Student: The target is a bacterial VOC domain-containing protein.

Target sequence: MIDHLSINVASFERSRDFYDRALGPIGAAMVMVKPEEAGGPPSCGYGRGNKPSFWITQSSSPHSGLHIAFVADKRAGVDAFHRQALEAGGRDNGAPGLRAHYHPNYYAAFVFDPDGNNVEAVCHLPEQAGSE

Starting minibinder sequence: GKTYSIQMYERDGQPVIFLNRYPEPNPDGLSKEQMIALFRKKIEENKDNEKLRKAFEALLRFVEAQ

Computed backbone of the complex, before any changes:
Amino acid sequence: MIDHLSINVASFERSRDFYDRALGPIGAAMVMVKPEEAGGPPSCGYGRGNKPSFWITQSSSPHSGLHIAFVADKRAGVDAFHRQALEAGGRDNGAPGLRAHYHPNYYAAFVFDPDGNNVEAVCHLPEQAGSE
Amino acid sequence: GKTYSIQMYERDGQPVIFLNRYPEPNPDGLSKEQMIALFRKKIEENKDNEKLRKAFEALLRFVEAQ
């Protein structure tokens, strides 16, 4: 069980803008931040509650080529994830849709983040009428 | 709305300051306006400590943009 994940990013400001917009639709918000002036490389943490579970930290050695999948509770969250991440400068890697060869309700979208990591949002629940 | 708090500690002899942002109102947190006032006070209190003053100035800019 993963308590948290931390990745290195080339540009804190660019990656913060990307993840703020990408993760908001699936219920995660920035809940901790340390600007560079406040001690070391800038970093921030995202979570659904007050405890961050996903961190980005600026580094001259950014991580790339990772595949990270975030849970979405609703298909509409996957749709909005994809739209918002592209608008934030992400690069399309798979439009929202079923991947039924994984299992019948696997509904996912994929976007490359600023450093080339494959970021996925996935909903495992059936489609819900009238929900977001 | 959102509330805030700070955590301060030391790493390798240098101050490290994190801003917590609570998406829901939290009894341990300050409002945006209260946090701005706290940072302005901390900037004045540390006007002769460049590292701390700059840290609080950067945190102030962040909260003001929220």

Tutor: All the structures and binding outcomes we discuss are computed predictions, not measurements.

Student: In the first trial, binder Ala55, which rests against target Ala38 from the second helix, becomes Arg. Does that favour binding or disfavour it?

Tutor: It strongly disfavours predicted binding. The binder can no longer be placed reliably, so there are no new contacts to read. Probably a long, charged side chain cannot fit where a methyl group meets the target loop.

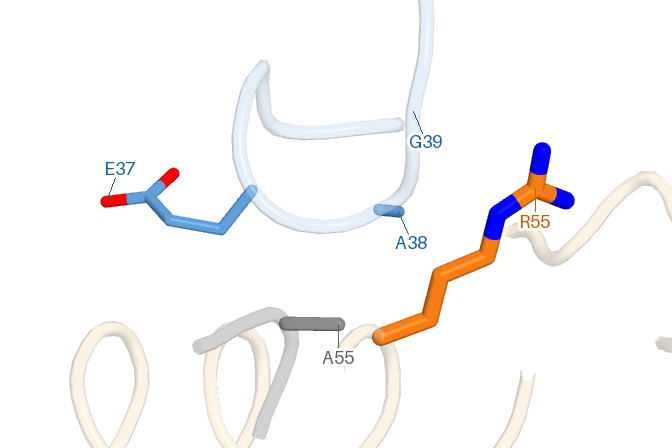
Binder Ala55 to Arg, with the old side chain gray, the new one orange, and target Glu37, Ala38 and Gly39 blue. In every panel, a dashed line is a polar contact in that particular model; the text follows the consensus of the predictions, so the two can differ.

Student: Phe18, on the binder's second strand, touches target Met32, Lys34 and Trp55. Would the Phe18 to Trp variant outcompete the parent sequence?

Tutor: Yes, it is predicted to, and the change is kept. Trp18 retains those contacts and also reaches target Val33 and Ser43. Its larger ring likely covers this patch of sheet more fully.

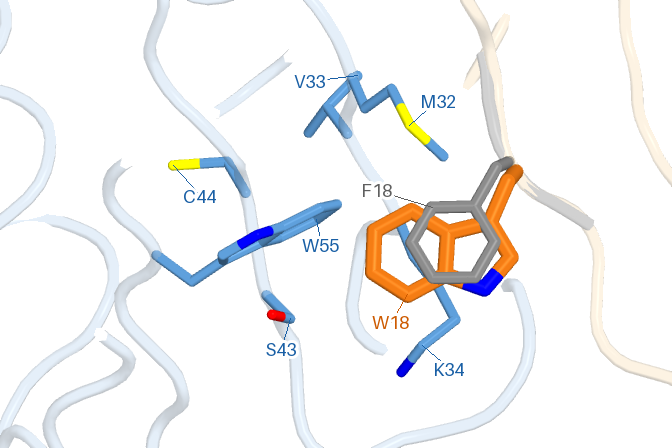
Binder Phe18 to Trp, with target Met32, Val33, Lys34, Ser43 and Trp55.

Student: Binder Glu24, in a loop, only grazes target Asn50. Before I order Glu24 to Lys, does it hurt binding?

Tutor: No, it's essentially neutral in the prediction, so Glu24 stays. The lysine's backbone hydrogen-bonds to Asn50, but neither that bond nor the reversed charge seems to matter much.

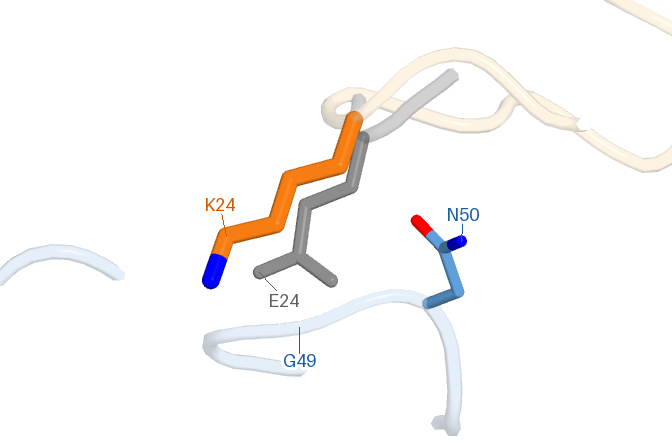
Binder Glu24 to Lys, beside target Gly49 and Asn50.

Student: Binder Ile17, on the second strand, shares a backbone hydrogen bond with target Ala38. Does Ile17 to Leu hurt binding?

Tutor: No, modelled binding is essentially unchanged, and Ile17 remains. Leucine makes the same bond, presumably because it depends on main-chain atoms that both residues offer.

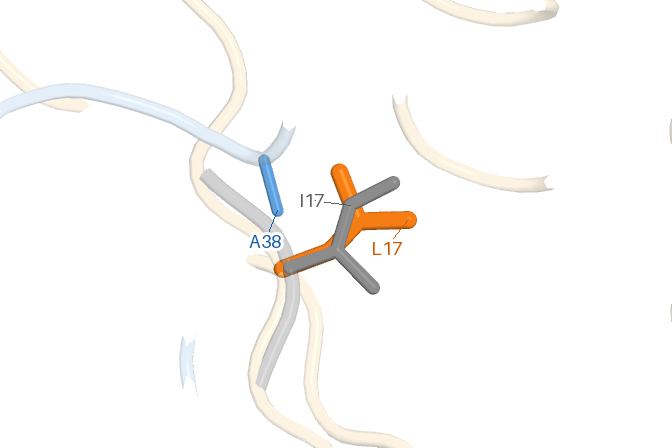
Binder Ile17 to Leu, beside target Ala38.

Student: Back at binder Ala55, against target Ala38, does Ala55 to Met favour binding or disfavour it?

Tutor: It disfavours it heavily in the prediction and is dropped. Methionine contacts target Glu37 and Ala38, while binder Arg61 loses its salt bridge to Glu37. Since charged and uncharged replacements both fare badly, bulk is the likely problem.

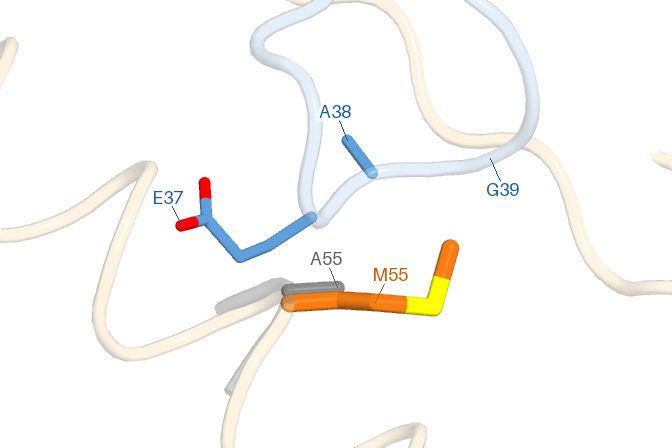
Binder Ala55 to Met, with target Glu37, Ala38 and Gly39.

Student: Glu24 to Ala trims the binder residue that brushes target Asn50. Would this variant outcompete the parent sequence?

Tutor: Plausibly not; they are predicted to be evenly matched, so the parent stands. Alanine makes no lasting contact with the target, suggesting that the glutamate contributes little.

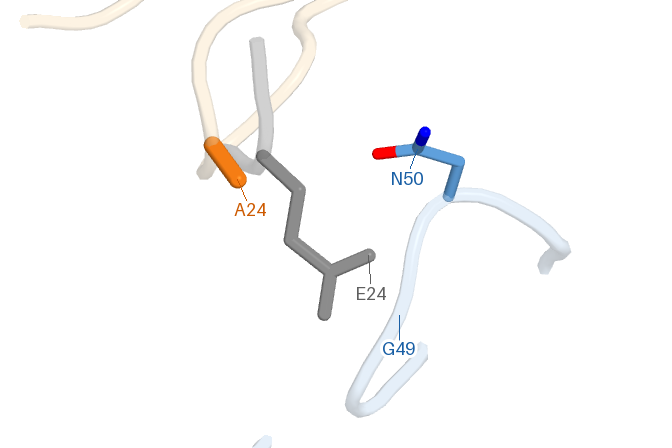
Binder Glu24 to Ala, near target Gly49 and Asn50.

Student: Before Glu24 to Thr goes on the order sheet, does altering that same light contact with target Asn50 hurt binding?

Tutor: No, it is computed to be about neutral and isn't adopted. Like lysine, threonine bonds to Asn50 through its backbone, with no evident benefit.

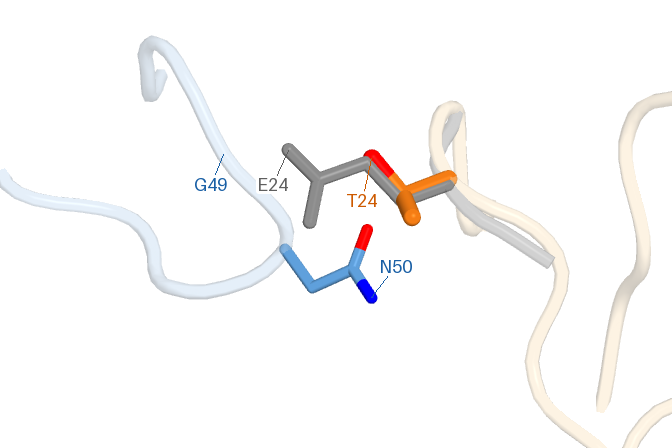
Binder Glu24 to Thr, near target Gly49 and Asn50.

Student: Binder Leu19, on the second strand, lies against target Val33, and their backbones hydrogen-bond. Does Leu19 to Tyr hurt binding?

Tutor: Yes, predicted binding suffers badly, so Leu19 stays. No trustworthy arrangement of the complex emerges. Tyrosine's larger, polar-tipped ring may not fit beside Val33, which could disturb the strand pairing.

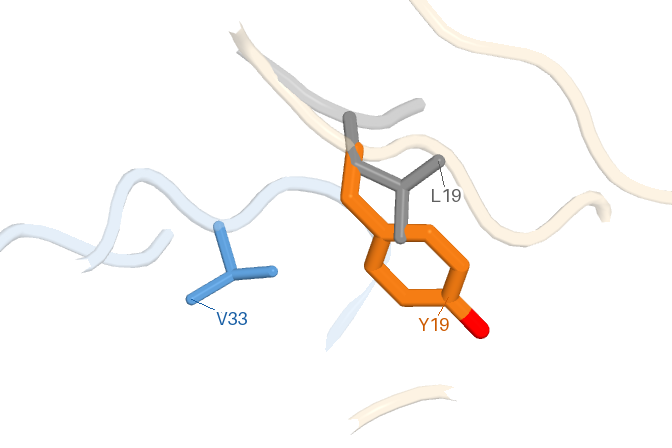
Binder Leu19 to Tyr, beside target Val33.

Student: Binder Trp18 covers target Met32, Val33, Lys34, Ser43 and Trp55. Does Trp18 to Gln favour binding or disfavour it?

Tutor: It is predicted to disfavour it severely, and Trp18 is retained. The binder's placement becomes uncertain. Phenylalanine and tryptophan both offer a broad nonpolar face, which a smaller, polar glutamine probably cannot replace.

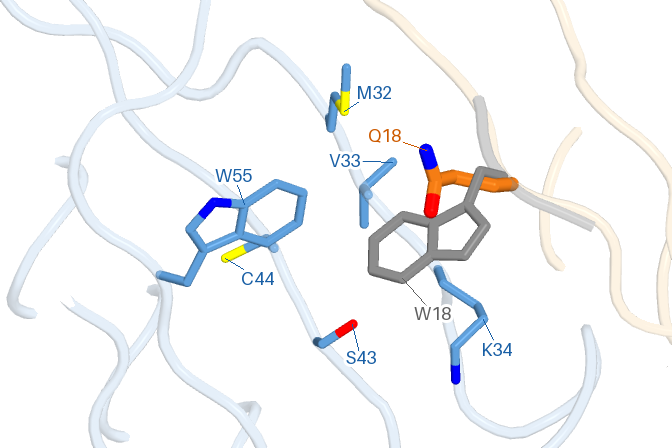
Binder Trp18 to Gln, with target Met32, Val33, Lys34, Ser43 and Trp55.

Student: Binder Ser31 sits in a loop with no persistent target contact. Would Ser31 to Pro outcompete the parent sequence?

Tutor: Yes, the prediction says it would, so Pro31 joins the parent sequence. It doesn't engage the target either, but binder Pro23 gains a contact with target Gly49. Proline restricts the backbone and might steady the loop, though the contacts don't establish that.

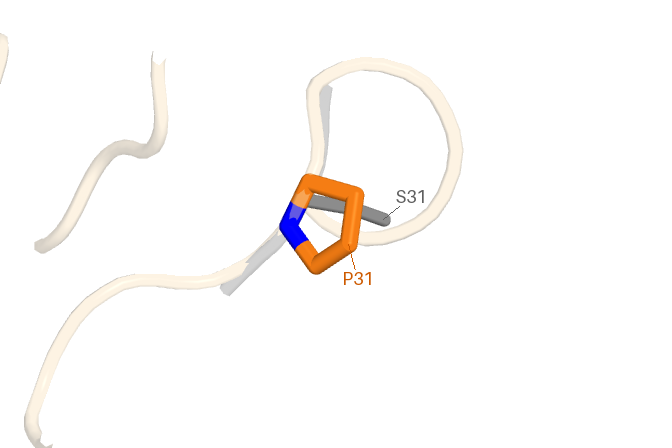
Binder Ser31 to Pro, with no target residue near enough to draw.

Student: Binder Pro23, in the loop after the second strand, now touches target Val31, Gly49 and Asn50. Before I order Pro23 to Val, does it hurt binding?

Tutor: No, it actually helps predicted binding and is carried forward. Valine still nestles against Val31 and Gly49, and its backbone hydrogen-bonds to Asn50. Unlike proline, it has a backbone NH and no constraining ring, either of which might permit that bond.

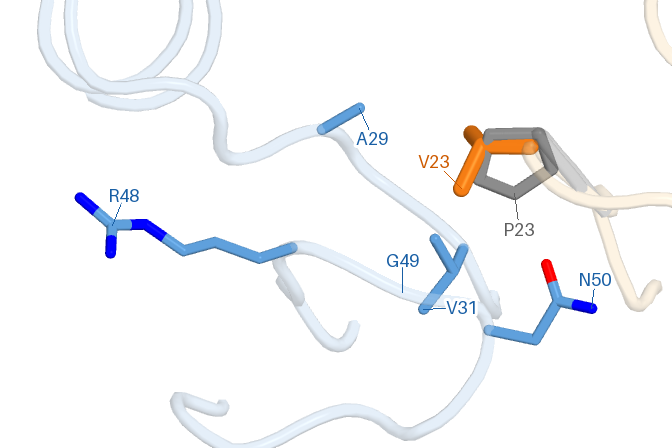
Binder Pro23 to Val, with target Ala29, Val31, Arg48, Gly49 and Asn50.

Student: Phe39, in the binder's first helix, has no regular contact with the target. Does Phe39 to Leu hurt binding?

Tutor: No, expected binding is about the same, and Phe39 stays. Leucine also remains off the interface, where another hydrophobic residue apparently serves equally well.

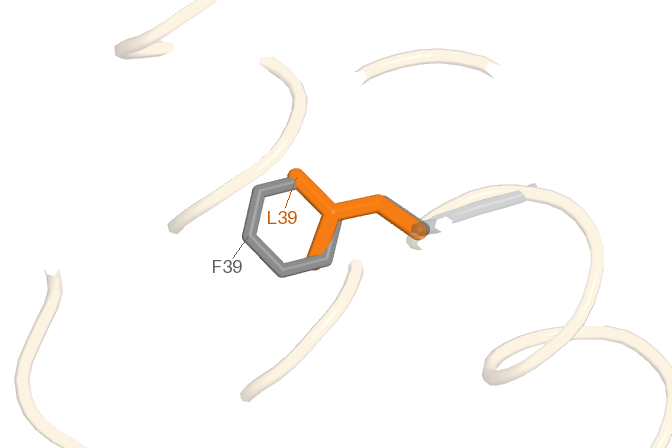
Binder Phe39 to Leu, with no target residue close enough to show.

Student: Lys51, in the binder's second helix, just skims target Glu37. Does Lys51 to Arg favour binding or disfavour it?

Tutor: Neither, it seems from the prediction, so Lys51 remains. Arginine's contact with Glu37 is equally faint, and keeping the positive charge probably leaves little altered.

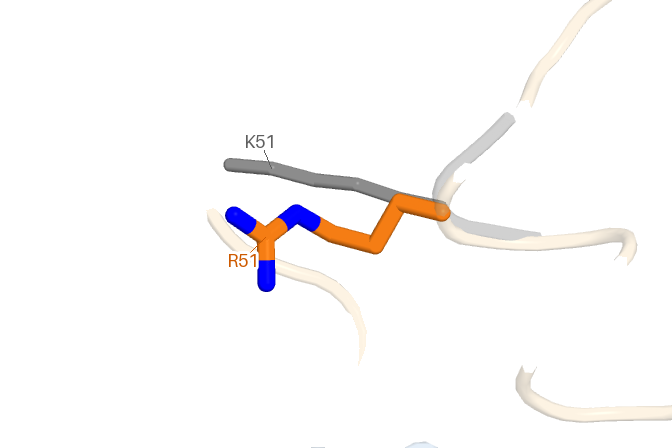
Binder Lys51 to Arg, with no target residue within drawing range.

Student: In the current parent sequence, binder Glu24 hydrogen-bonds through its backbone to target Asn50. Would Glu24 to Lys outcompete this parent?

Tutor: Plausibly not; the modelled designs again look evenly matched, and Glu24 stays. Lysine keeps the bond and leans on target Gly49 and Asn50, so extra contact need not improve predicted binding.

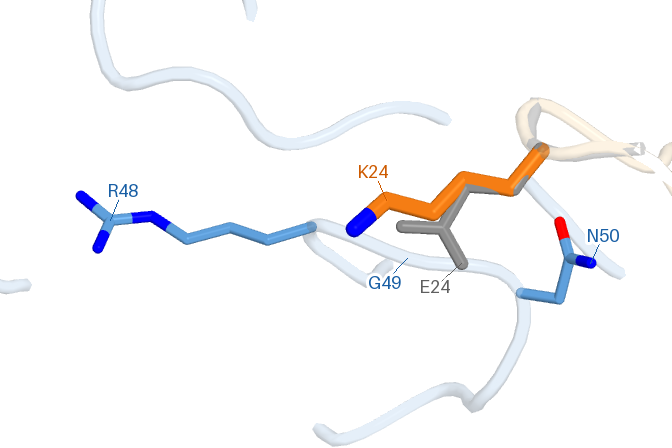
Binder Glu24 to Lys, with target Arg48, Gly49 and Asn50.

Student: Binder Arg61, in the second helix, forms a salt bridge with target Glu37. Before I order Arg61 to Lys, does it hurt binding?

Tutor: No, the predicted effect is essentially neutral, and the parent stands. Lysine has no stable target contact, so the bridge looks dispensable, perhaps because water competes for those charges. Its loss alone is therefore unlikely to explain the result for Ala55 to Met.

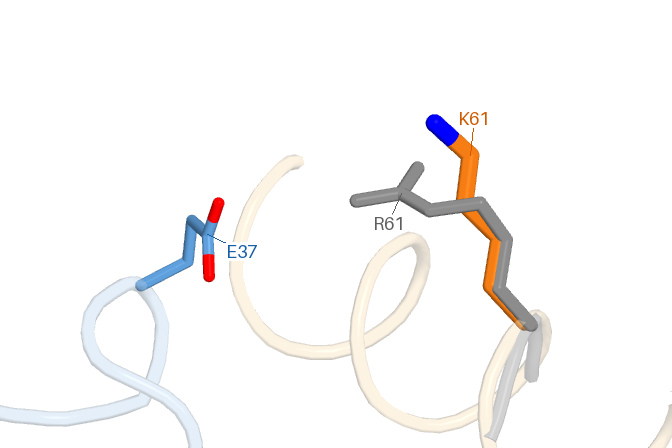
Binder Arg61 to Lys, beside target Glu37.

Student: Binder Lys54, in the same helix, hardly reaches target Glu37. Does Lys54 to Arg hurt binding?

Tutor: No, computed binding is essentially unchanged, so Lys54 is kept. Arginine also only grazes Glu37, probably too weakly to matter.

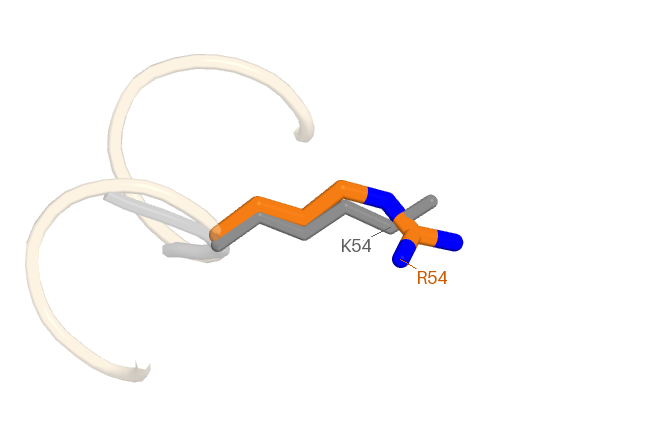
Binder Lys54 to Arg, with no target residue near enough to appear.

Student: Which design comes out best overall?

Tutor: The one combining Phe18 to Trp, Ser31 to Pro and Pro23 to Val. It is predicted to bind far better than the starting design, with a confidently modelled interface.

Final sequence: GKTYSIQMYERDGQPVIWLNRYVEPNPDGLPKEQMIALFRKKIEENKDNEKLRKAFEALLRFVEAQ

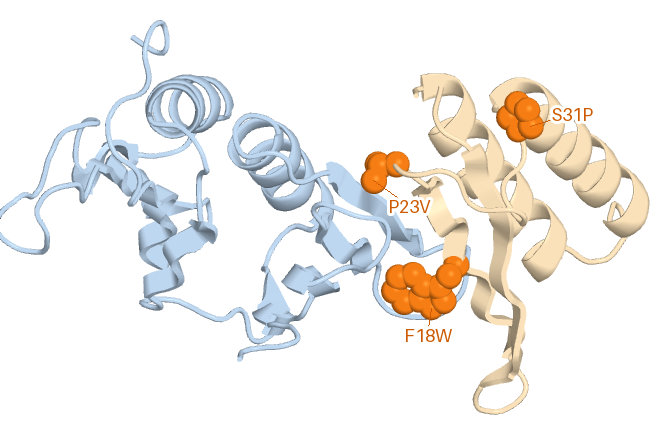
The final complex, with the target pale blue, the binder pale orange, and the changed side chains Trp18, Val23 and Pro31 as orange spheres.

Student: What does this target want from a binder?

Tutor: The predictions favour a strand whose backbone pairs with the target's: binder Ile17, Leu19 and Arg21 bond to target Ala38, Val33 and Val31, respectively. Binder position 18 prefers a large aromatic side chain, with tryptophan the best tried, while 19 suits leucine. In the following loop, valine beats proline at 23, combining nonpolar contact with a backbone bond to target Asn50. Proline at binder position 31 seems to help indirectly.

On the binder's second helix, position 55 should stay small against target Ala38. Binder Ala58 and Leu59 meet target Pro35, and binder Phe62 meets target Met30 and Val33, though no trial tests them.

The predictions argue against long side chains at binder position 55, glutamine at 18 and tyrosine at 19. The changes tried at 17, 24, 39, 51, 54 and 61 make little difference, suggesting that close nonpolar fit matters more here than the charged contacts around it.